Engineer: The target is the RsbT co-antagonist protein RsbRD N-terminal domain-containing protein from an Opitutaceae bacterium.

Target sequence: MDKSLLLALQERRPQIRARWETLLRIERVETPLANPDTLVFLFDRTLDAVFAALPGRPQEPLSSRPRCRCDCNPMRVYYFALEQALMETLIHLQAGQPALSPQSRVTAVTELCTTVRRIAREELAVFDQICLRRKRRTRLAAKPVDYAI

Starting minibinder: GRAEGIAELKENAEQLAAIVVEAENDESLSDTTRENALAGARQMIAEIEEAVEYYEAIDPDEVDPEEVDDDLDGSLASVTYTIMKILKLMAQ

Predicted complex (target, then binder):
């Protein structure tokens, strides 16, 4: 991503945070403590990580890892909303820069999406591992009741 | 089961209360780190109190106990993740 565009994006942090929080409130889950708006305290750390990664270093391939199949992982919505808020802001900034080539516009969009999705996959795996460990523990402790009911 | 999960939620709320005291008194934290750690911990304490009321109110005859246990495991995973992230934030 071009350095001036990255700096312009970083200057929009308050708007990105506000939009991100708004998007999180639209999504509700049935599990009481898996609501993604419990994660607002992480916004600055996550944005710092995204902006540090956007200068376009080569990235390691995503390794295979176990995942939880439950709907309780708030990190899915957390990162989906982040990508949306960042993308809306990037598109707004690009509209204000008509001299940007189509290739530069596509490159910036691709780099943003790729970076956010890589960071998301890493953190989704952390949460999913915690969830899988708990479910395995529960199954070992609660032997299956037979089919009598 | 449900009783054990609720007890664990209550233990986590006590741990978060201790983290609030630690974050309030740790002079080495930046103002931003302190503010974020306090916001995360206080919100999670409030959400745990609501969740305990929710799980205590479930009629075991109206809901499949396995579904309650699955929901509770998700809630506990979320709290575990949040505590880990708060502590990591404060350690930096």
């Amino acid at each position: 991503m071009d350095k001036s565009l990255l700096l312009a994006l970083q200057e929009r942090r308050p708007q990105i945070r506000a939009r991100w929080e708004t998007l999180l409130r639209i999504e509700r889950v049935e599990t009481p403590l898996a609501n993604p708006d419990t994660l607002v305290f992480l916004f600055d750390r996550t944005l710092d990580a995204v902006f540090a990664a956007l200068p376009g270093r080569p990235q390691e391939p995503l390794s295979s890892r176990p995942r939880c199949r439950c709907d309780c992982n708030p990190m899915r919505v957390y990162y989906f909303a982040l990508e949306q808020a960042l993308m809306e802001t990037l598109i707004h900034l690009q509209a204000g820069q008509p001299a940007l080539s189509p290739q530069s516009r596509v490159t910036a969009v691709t780099e943003l999406c790729t970076t956010v999705r890589r960071i998301a996959r890493e953190e989704l795996a952390v949460f999913d591992q915690i969830c899988l460990r708990r479910k395995r523990r529960t199954r070992l402790a609660a032997k299956p009741v037979d089919y009598a009911i | 089961g449900r009783a054990e999960g609720i007890a664990e939620l209550k233990e986590n709320a006590e741990q978060l209360a201790a983290i609030v005291v630690e974050a309030e008194n740790d002079e080495s934290l930046s103002d931003t780190t302190r503010e974020n750690a306090l916001a995360g911990a206080r919100q999670m304490i409030a959400e745990i109190e609501e969740a305990v009321e929710y799980y205590e109110a479930i009629d075991p005859d109206e809901v499949d106990p396995e579904e309650v246990d699955d929901d509770l495991d998700g809630s506990l995973a979320s709290v575990t993740y949040t505590i880990m992230k708060i502590l990591k934030l404060m350690a930096q």

Analyst: Every structure and binding outcome here is a computed prediction, with nothing measured.

Engineer: What does L89K, in the binder's third helix, do?

Analyst: Predicted affinity is far lower. L89 only grazes target F41 and R45, yet with lysine the binder has no reliable pose. A positive charge near that arginine may be the trouble.

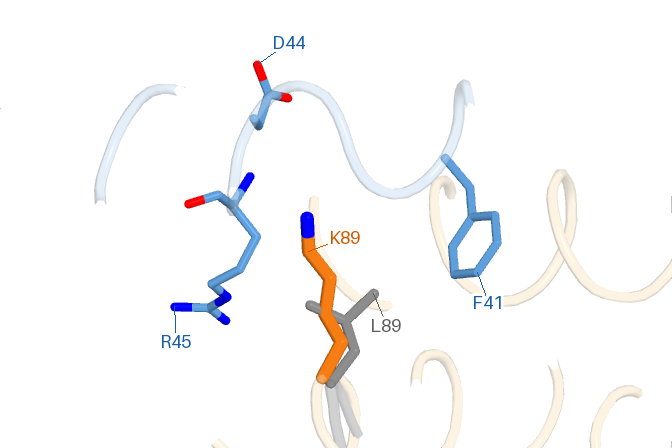
L89K overlaid on the earlier pose, with the old side chain gray, the new one orange, and target F41, D44 and R45 blue. Only one of the repeated predictions is pictured each time, with dashes for its possible hydrogen bonds; the description keeps to bonds found in a majority of the models.

Engineer: How about Q43E in helix 2, with S78Y and M84N in helix 3?

Analyst: The set is predicted to be tolerated, scoring about level, so the start remains the incumbent. Y78 trades serine's hydrogen bond to the target's L33 backbone for bonds to its N35 backbone and T38, and adds packing against its L39 and P74. E43 loses a bond to the target's D37 backbone, while position 84 stays peripheral. Gains and losses may cancel.

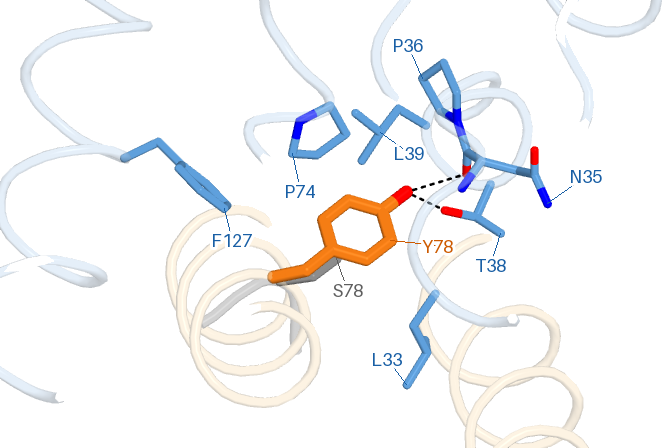
S78Y among target L33, N35, T38, L39, P74 and F127.

Engineer: And L76M, in helix 3?

Analyst: It is predicted to bind far worse. Leucine rests against target R134, while methionine yields no dependable complex. Both are hydrophobic, so leucine's branched shape may matter.

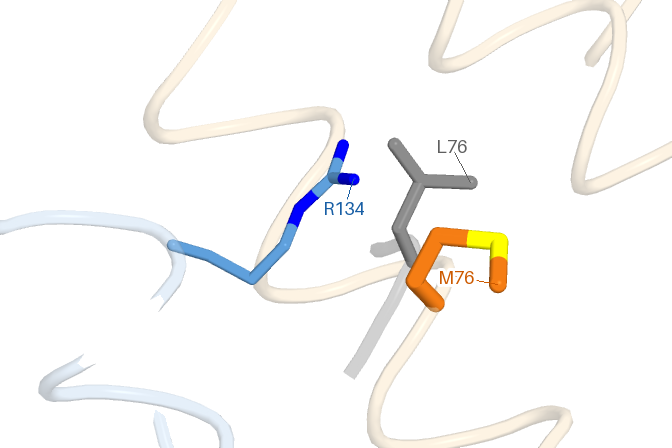
L76M beside target R134.

Engineer: What about Y81L, further along that helix?

Analyst: That is expected to reduce affinity sharply. Y81 lies against target L39, M75, V126, F127 and I130 and hydrogen-bonds to its E123. Leucine has neither ring nor hydroxyl, which probably explains why no convincing pose emerges.

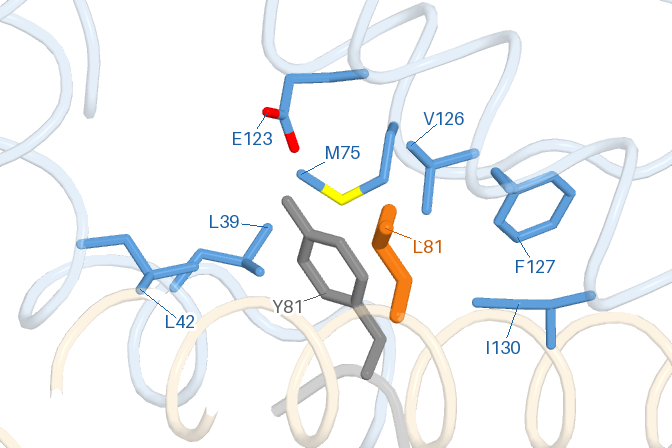
Y81L with target M75, E123, V126, F127 and I130.

Engineer: The next step is S75V, also in helix 3.

Analyst: It scores far below the incumbent. Valine still meets target L33, but binder A51 loses its packing there and binder S78 its backbone hydrogen bond. The extra bulk may displace this target loop.

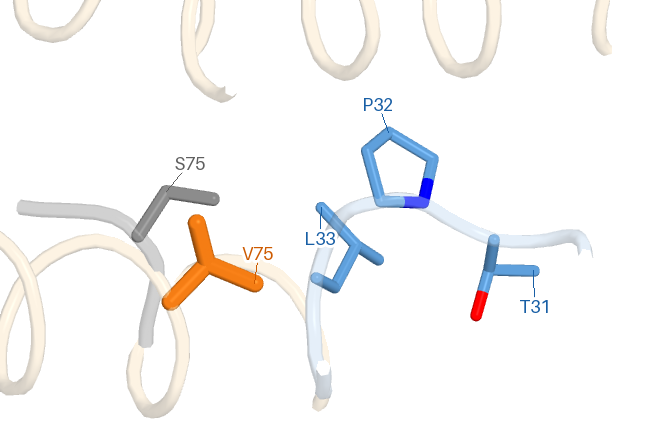
S75V next to target T31, P32 and L33.

Engineer: What happens with E8W, in helix 1?

Analyst: Predicted affinity is much lower. Glutamate forms salt bridges with target R134 and R137. Tryptophan cannot, and the binder's placement becomes uncertain.

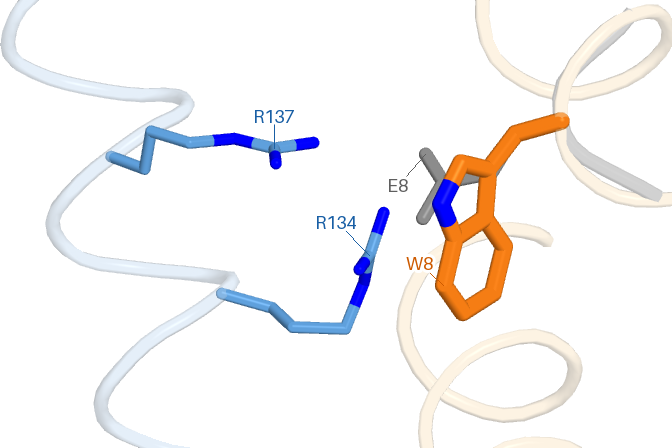
E8W laid onto the earlier pose, near target R134 and R137.

Engineer: And I86F, in helix 3?

Analyst: It is predicted to be very damaging. Phenylalanine keeps isoleucine's contact with target F41 and adds target L42, but binder Q43 loses its bond to the target's D37 backbone. The ring may shift how the binder sits.

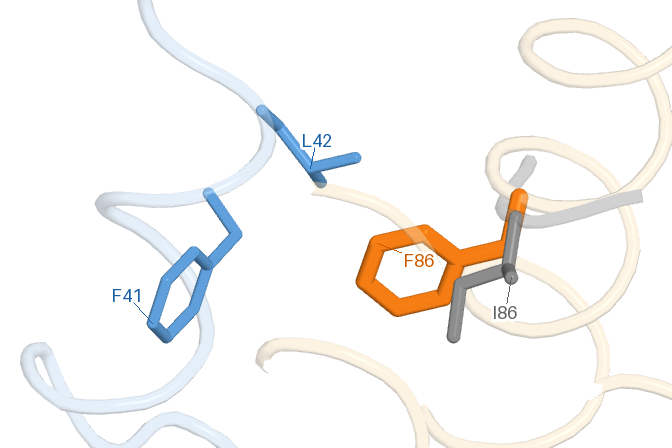
I86F alongside target F41 and L42.

Engineer: How does E8Q compare?

Analyst: This variant is predicted to bind far worse, with no trustworthy pose. Glutamine has nearly glutamate's shape, suggesting that target R134 and R137 need the negative charge itself.

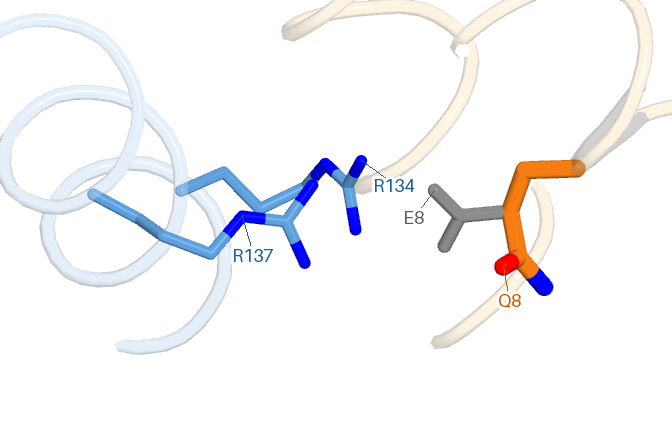
E8Q superimposed on the earlier pose, with target R134 and R137.

Engineer: What of L76K, Y81F and K85I together in helix 3?

Analyst: They score far below the incumbent, and no reliable complex forms. The edits put a positive charge by target R134 and remove both Y81's hydrogen bond and K85's salt bridge to target E123. The blame cannot be apportioned.

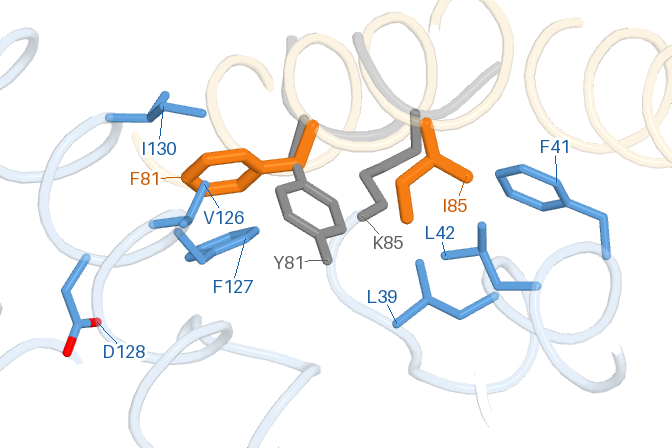
Y81F and K85I overlaid on the earlier pose, near target F41, L42, V126 and F127.

Engineer: Next come L9P, E47D and I86M, one per helix.

Analyst: They are expected to reduce affinity greatly, leaving the pose unresolved. In the incumbent, L9 skims target L33, E47 meets target T38, and I86 meets target F41. Proline may disrupt helix 1, though this step doesn't isolate it.

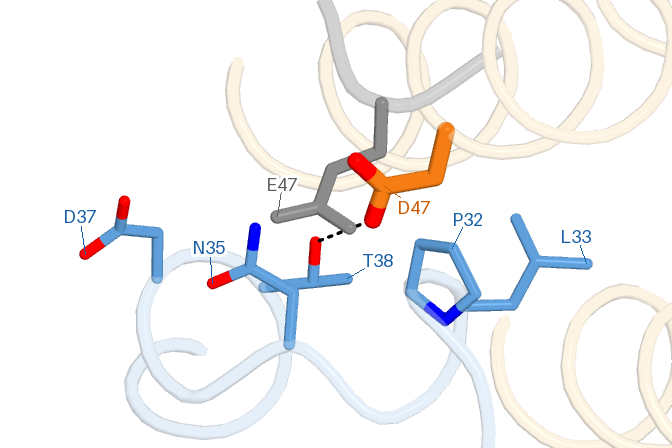
E47D with target N35, D37 and T38.

Engineer: What does G74L do in helix 3?

Analyst: Predicted affinity is higher, making this the new incumbent. Glycine hardly reaches target C72, whereas leucine contacts the target's T31, A34, C72 and F127. Binder D71 gains packing with target T31, and binder M84 with target V126. Filling vacant space apparently outweighs losing binder S78's bond to the target's L33 backbone.

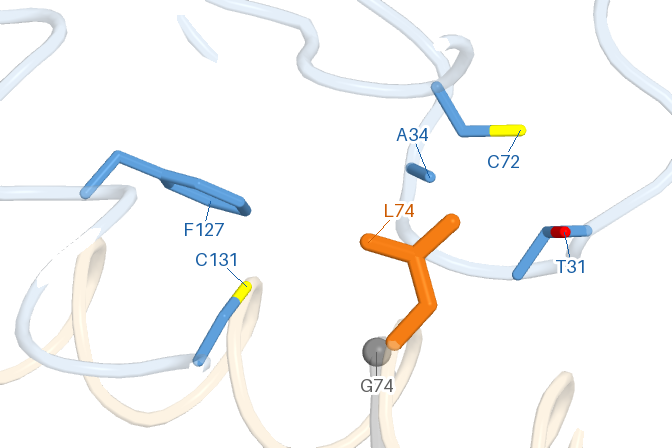
G74L among target T31, A34, C72 and F127.

Engineer: With L74 in place, what about I86Y?

Analyst: It is predicted to bind much worse. Tyrosine only brushes target T38, F41 and L42, and binder Q43 again loses its bond to target D37. Both aromatic replacements seem too bulky here.

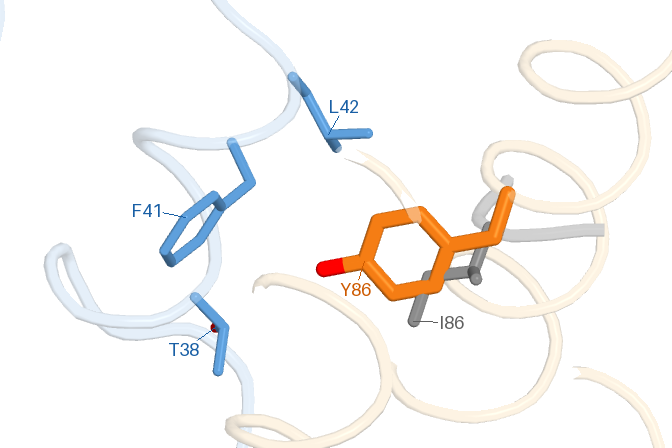
I86Y near target T38, F41 and L42.

Engineer: And S75L?

Analyst: That scores below the incumbent, whose serine hydrogen-bonds to the target's P32 backbone. Leucine loses that bond, and binder L9, I48 and A51 lose their packing with target L33, although binder E47 gains a bond to target N35. As with valine, crowding is plausible.

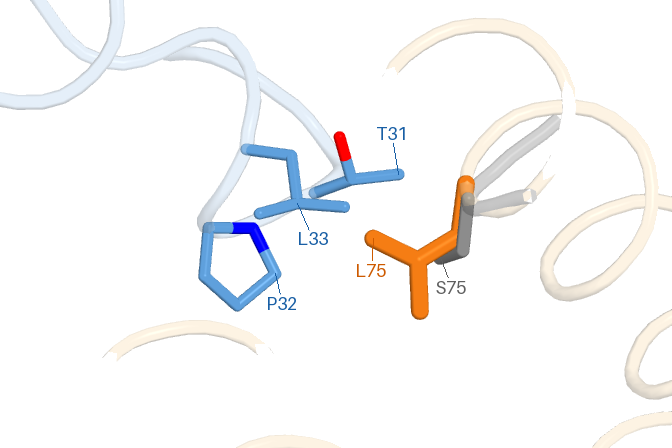
S75L beside target T31, P32 and L33.

Engineer: How does S78D fare?

Analyst: The edit is predicted to be severely damaging, with no credible pose. Serine sits against target F127, and burying a charge in such nonpolar surroundings is probably costly.

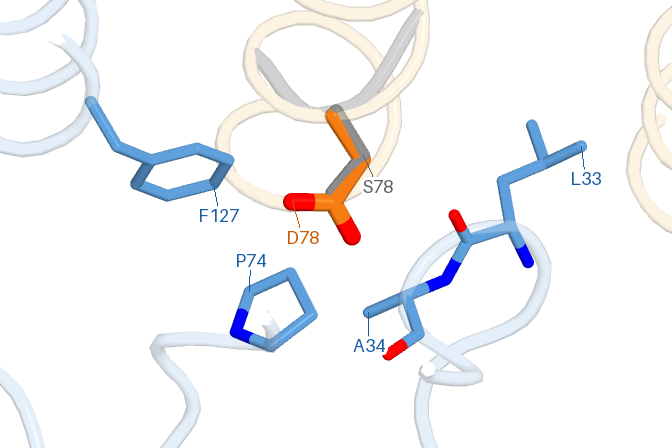
S78D laid onto the earlier pose, with target L33, A34, P74 and F127.

Engineer: What about Q43Y with the helix 3 edits D71E and Y81K?

Analyst: Predicted affinity is far lower, and the binder has no settled placement. The original residues hydrogen-bond to the target's D37 backbone, T31 and E123, respectively. Losing the Y81 ring is a likely contributor, given Y81L, but the other edits may also hurt.

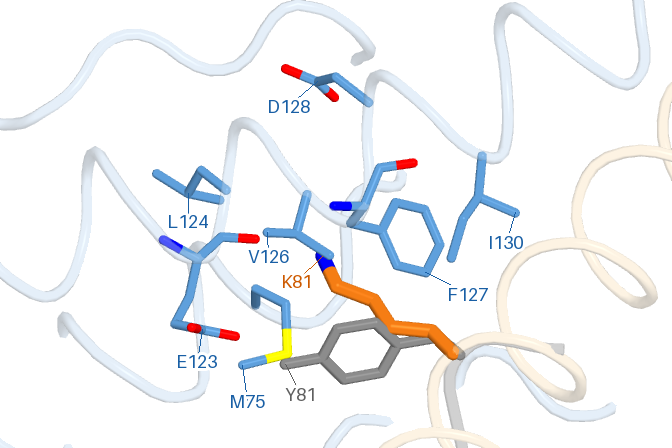
Y81K superimposed on the earlier pose, near target M75, E123, F127 and I130.

Engineer: And E47S, in helix 2?

Analyst: Predicted affinity is about unchanged, and the incumbent stays. Glutamate here only skims target L33 and T38, and serine just the former. Binder M44 loses contact with target T38 at little apparent cost.

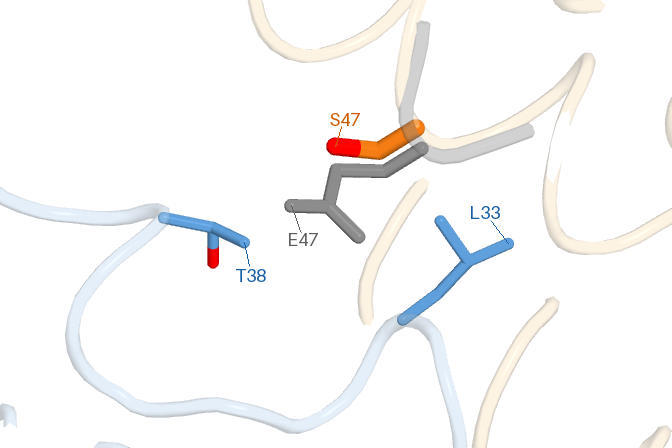
E47S next to target L33 and T38.

Engineer: What does S78F give?

Analyst: It is expected to enhance affinity, and it joins L74 in the incumbent. Serine's packing is limited to target F127, while phenylalanine also reaches the target's L33, N35, P36, L39 and P74. This largely nonpolar pocket seems to suit a ring, even though binder Q43 loses its bond to target D37. The earlier S78Y comes with other edits and without L74, so it is no clean comparison.

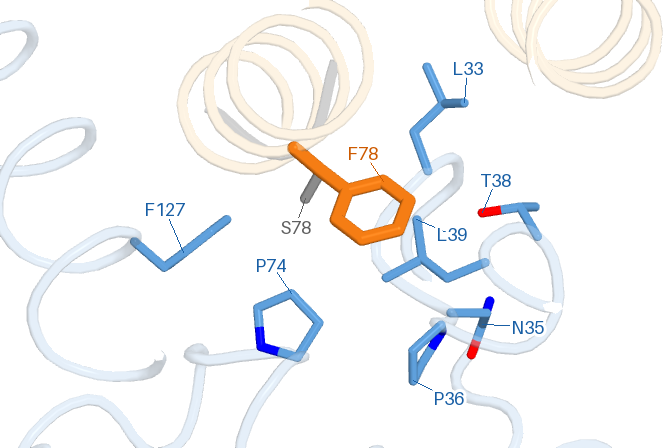
S78F among target L33, N35, P36, L39, P74 and F127.

Engineer: How about Y55W in helix 2, with M84N and K85Q in helix 3?

Analyst: The combination is predicted to bind better, and all three edits are kept. W55 retains tyrosine's contact with target P32, and N84 gives up packing with target V126. Q85 still meets target L42 but loses the salt bridge to target E123. Binder L9 regains target L33, and binder K88 settles against target R45 despite their like charges, as binder Q92 loses its bond there. These contacts don't explain the gain, and no single edit can take credit.

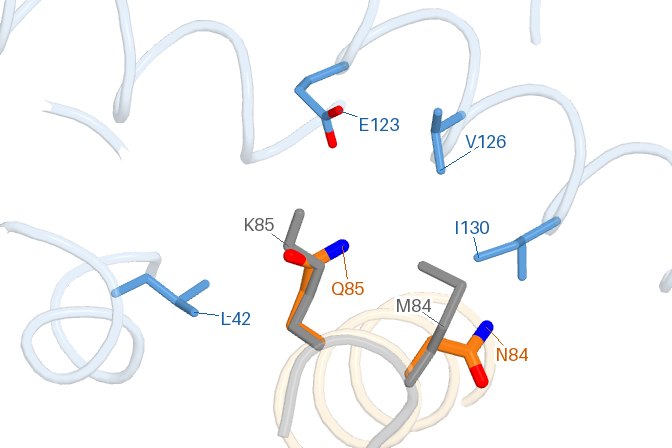
K85Q and M84N with target L42, E123, V126 and I130.

Engineer: Which design comes out best overall?

Analyst: The one carrying Y55W, G74L, S78F, M84N and K85Q. Its predicted affinity is far higher than the start's, and its interface is modeled with confidence.

Final sequence: GRAEGIAELKENAEQLAAIVVEAENDESLSDTTRENALAGARQMIAEIEEAVEYWEAIDPDEVDPEEVDDDLDLSLAFVTYTINQILKLMAQ

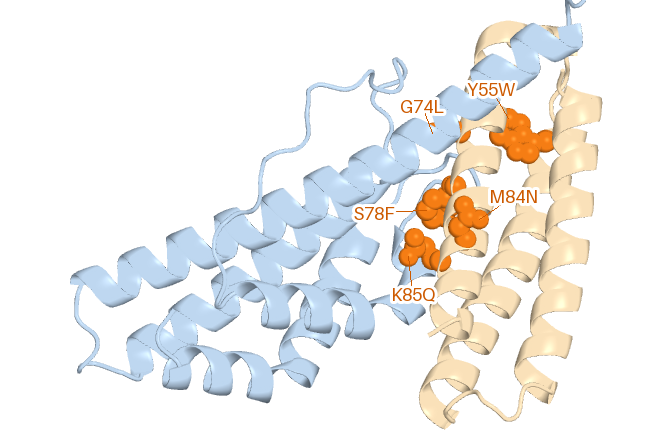
The final complex, with the target pale blue, the binder pale orange, and side chains that differ from the start as orange spheres.

Engineer: So what does this target want from a binder?

Analyst: The predictions favor a third helix that sets large nonpolar side chains around target F127: leucine at 74, phenylalanine at 78 and tyrosine at 81, whose hydroxyl reaches target E123. Binder helix 2 helps cradle target P32 and L33, with a small serine at binder position 75 leaving that loop room. They also favor binder E8's negative charge facing target R134 and R137, with L76, I86 and L89 retained on the binder.

They disfavor extra bulk at binder position 75, aromatics at 86, aspartate at 78, lysine at 89, and losing the charge at 8 or the ring at 81. Binder position 47 tolerates serine, and the salt bridge from 85 appears dispensable, at least alongside Y55W and M84N.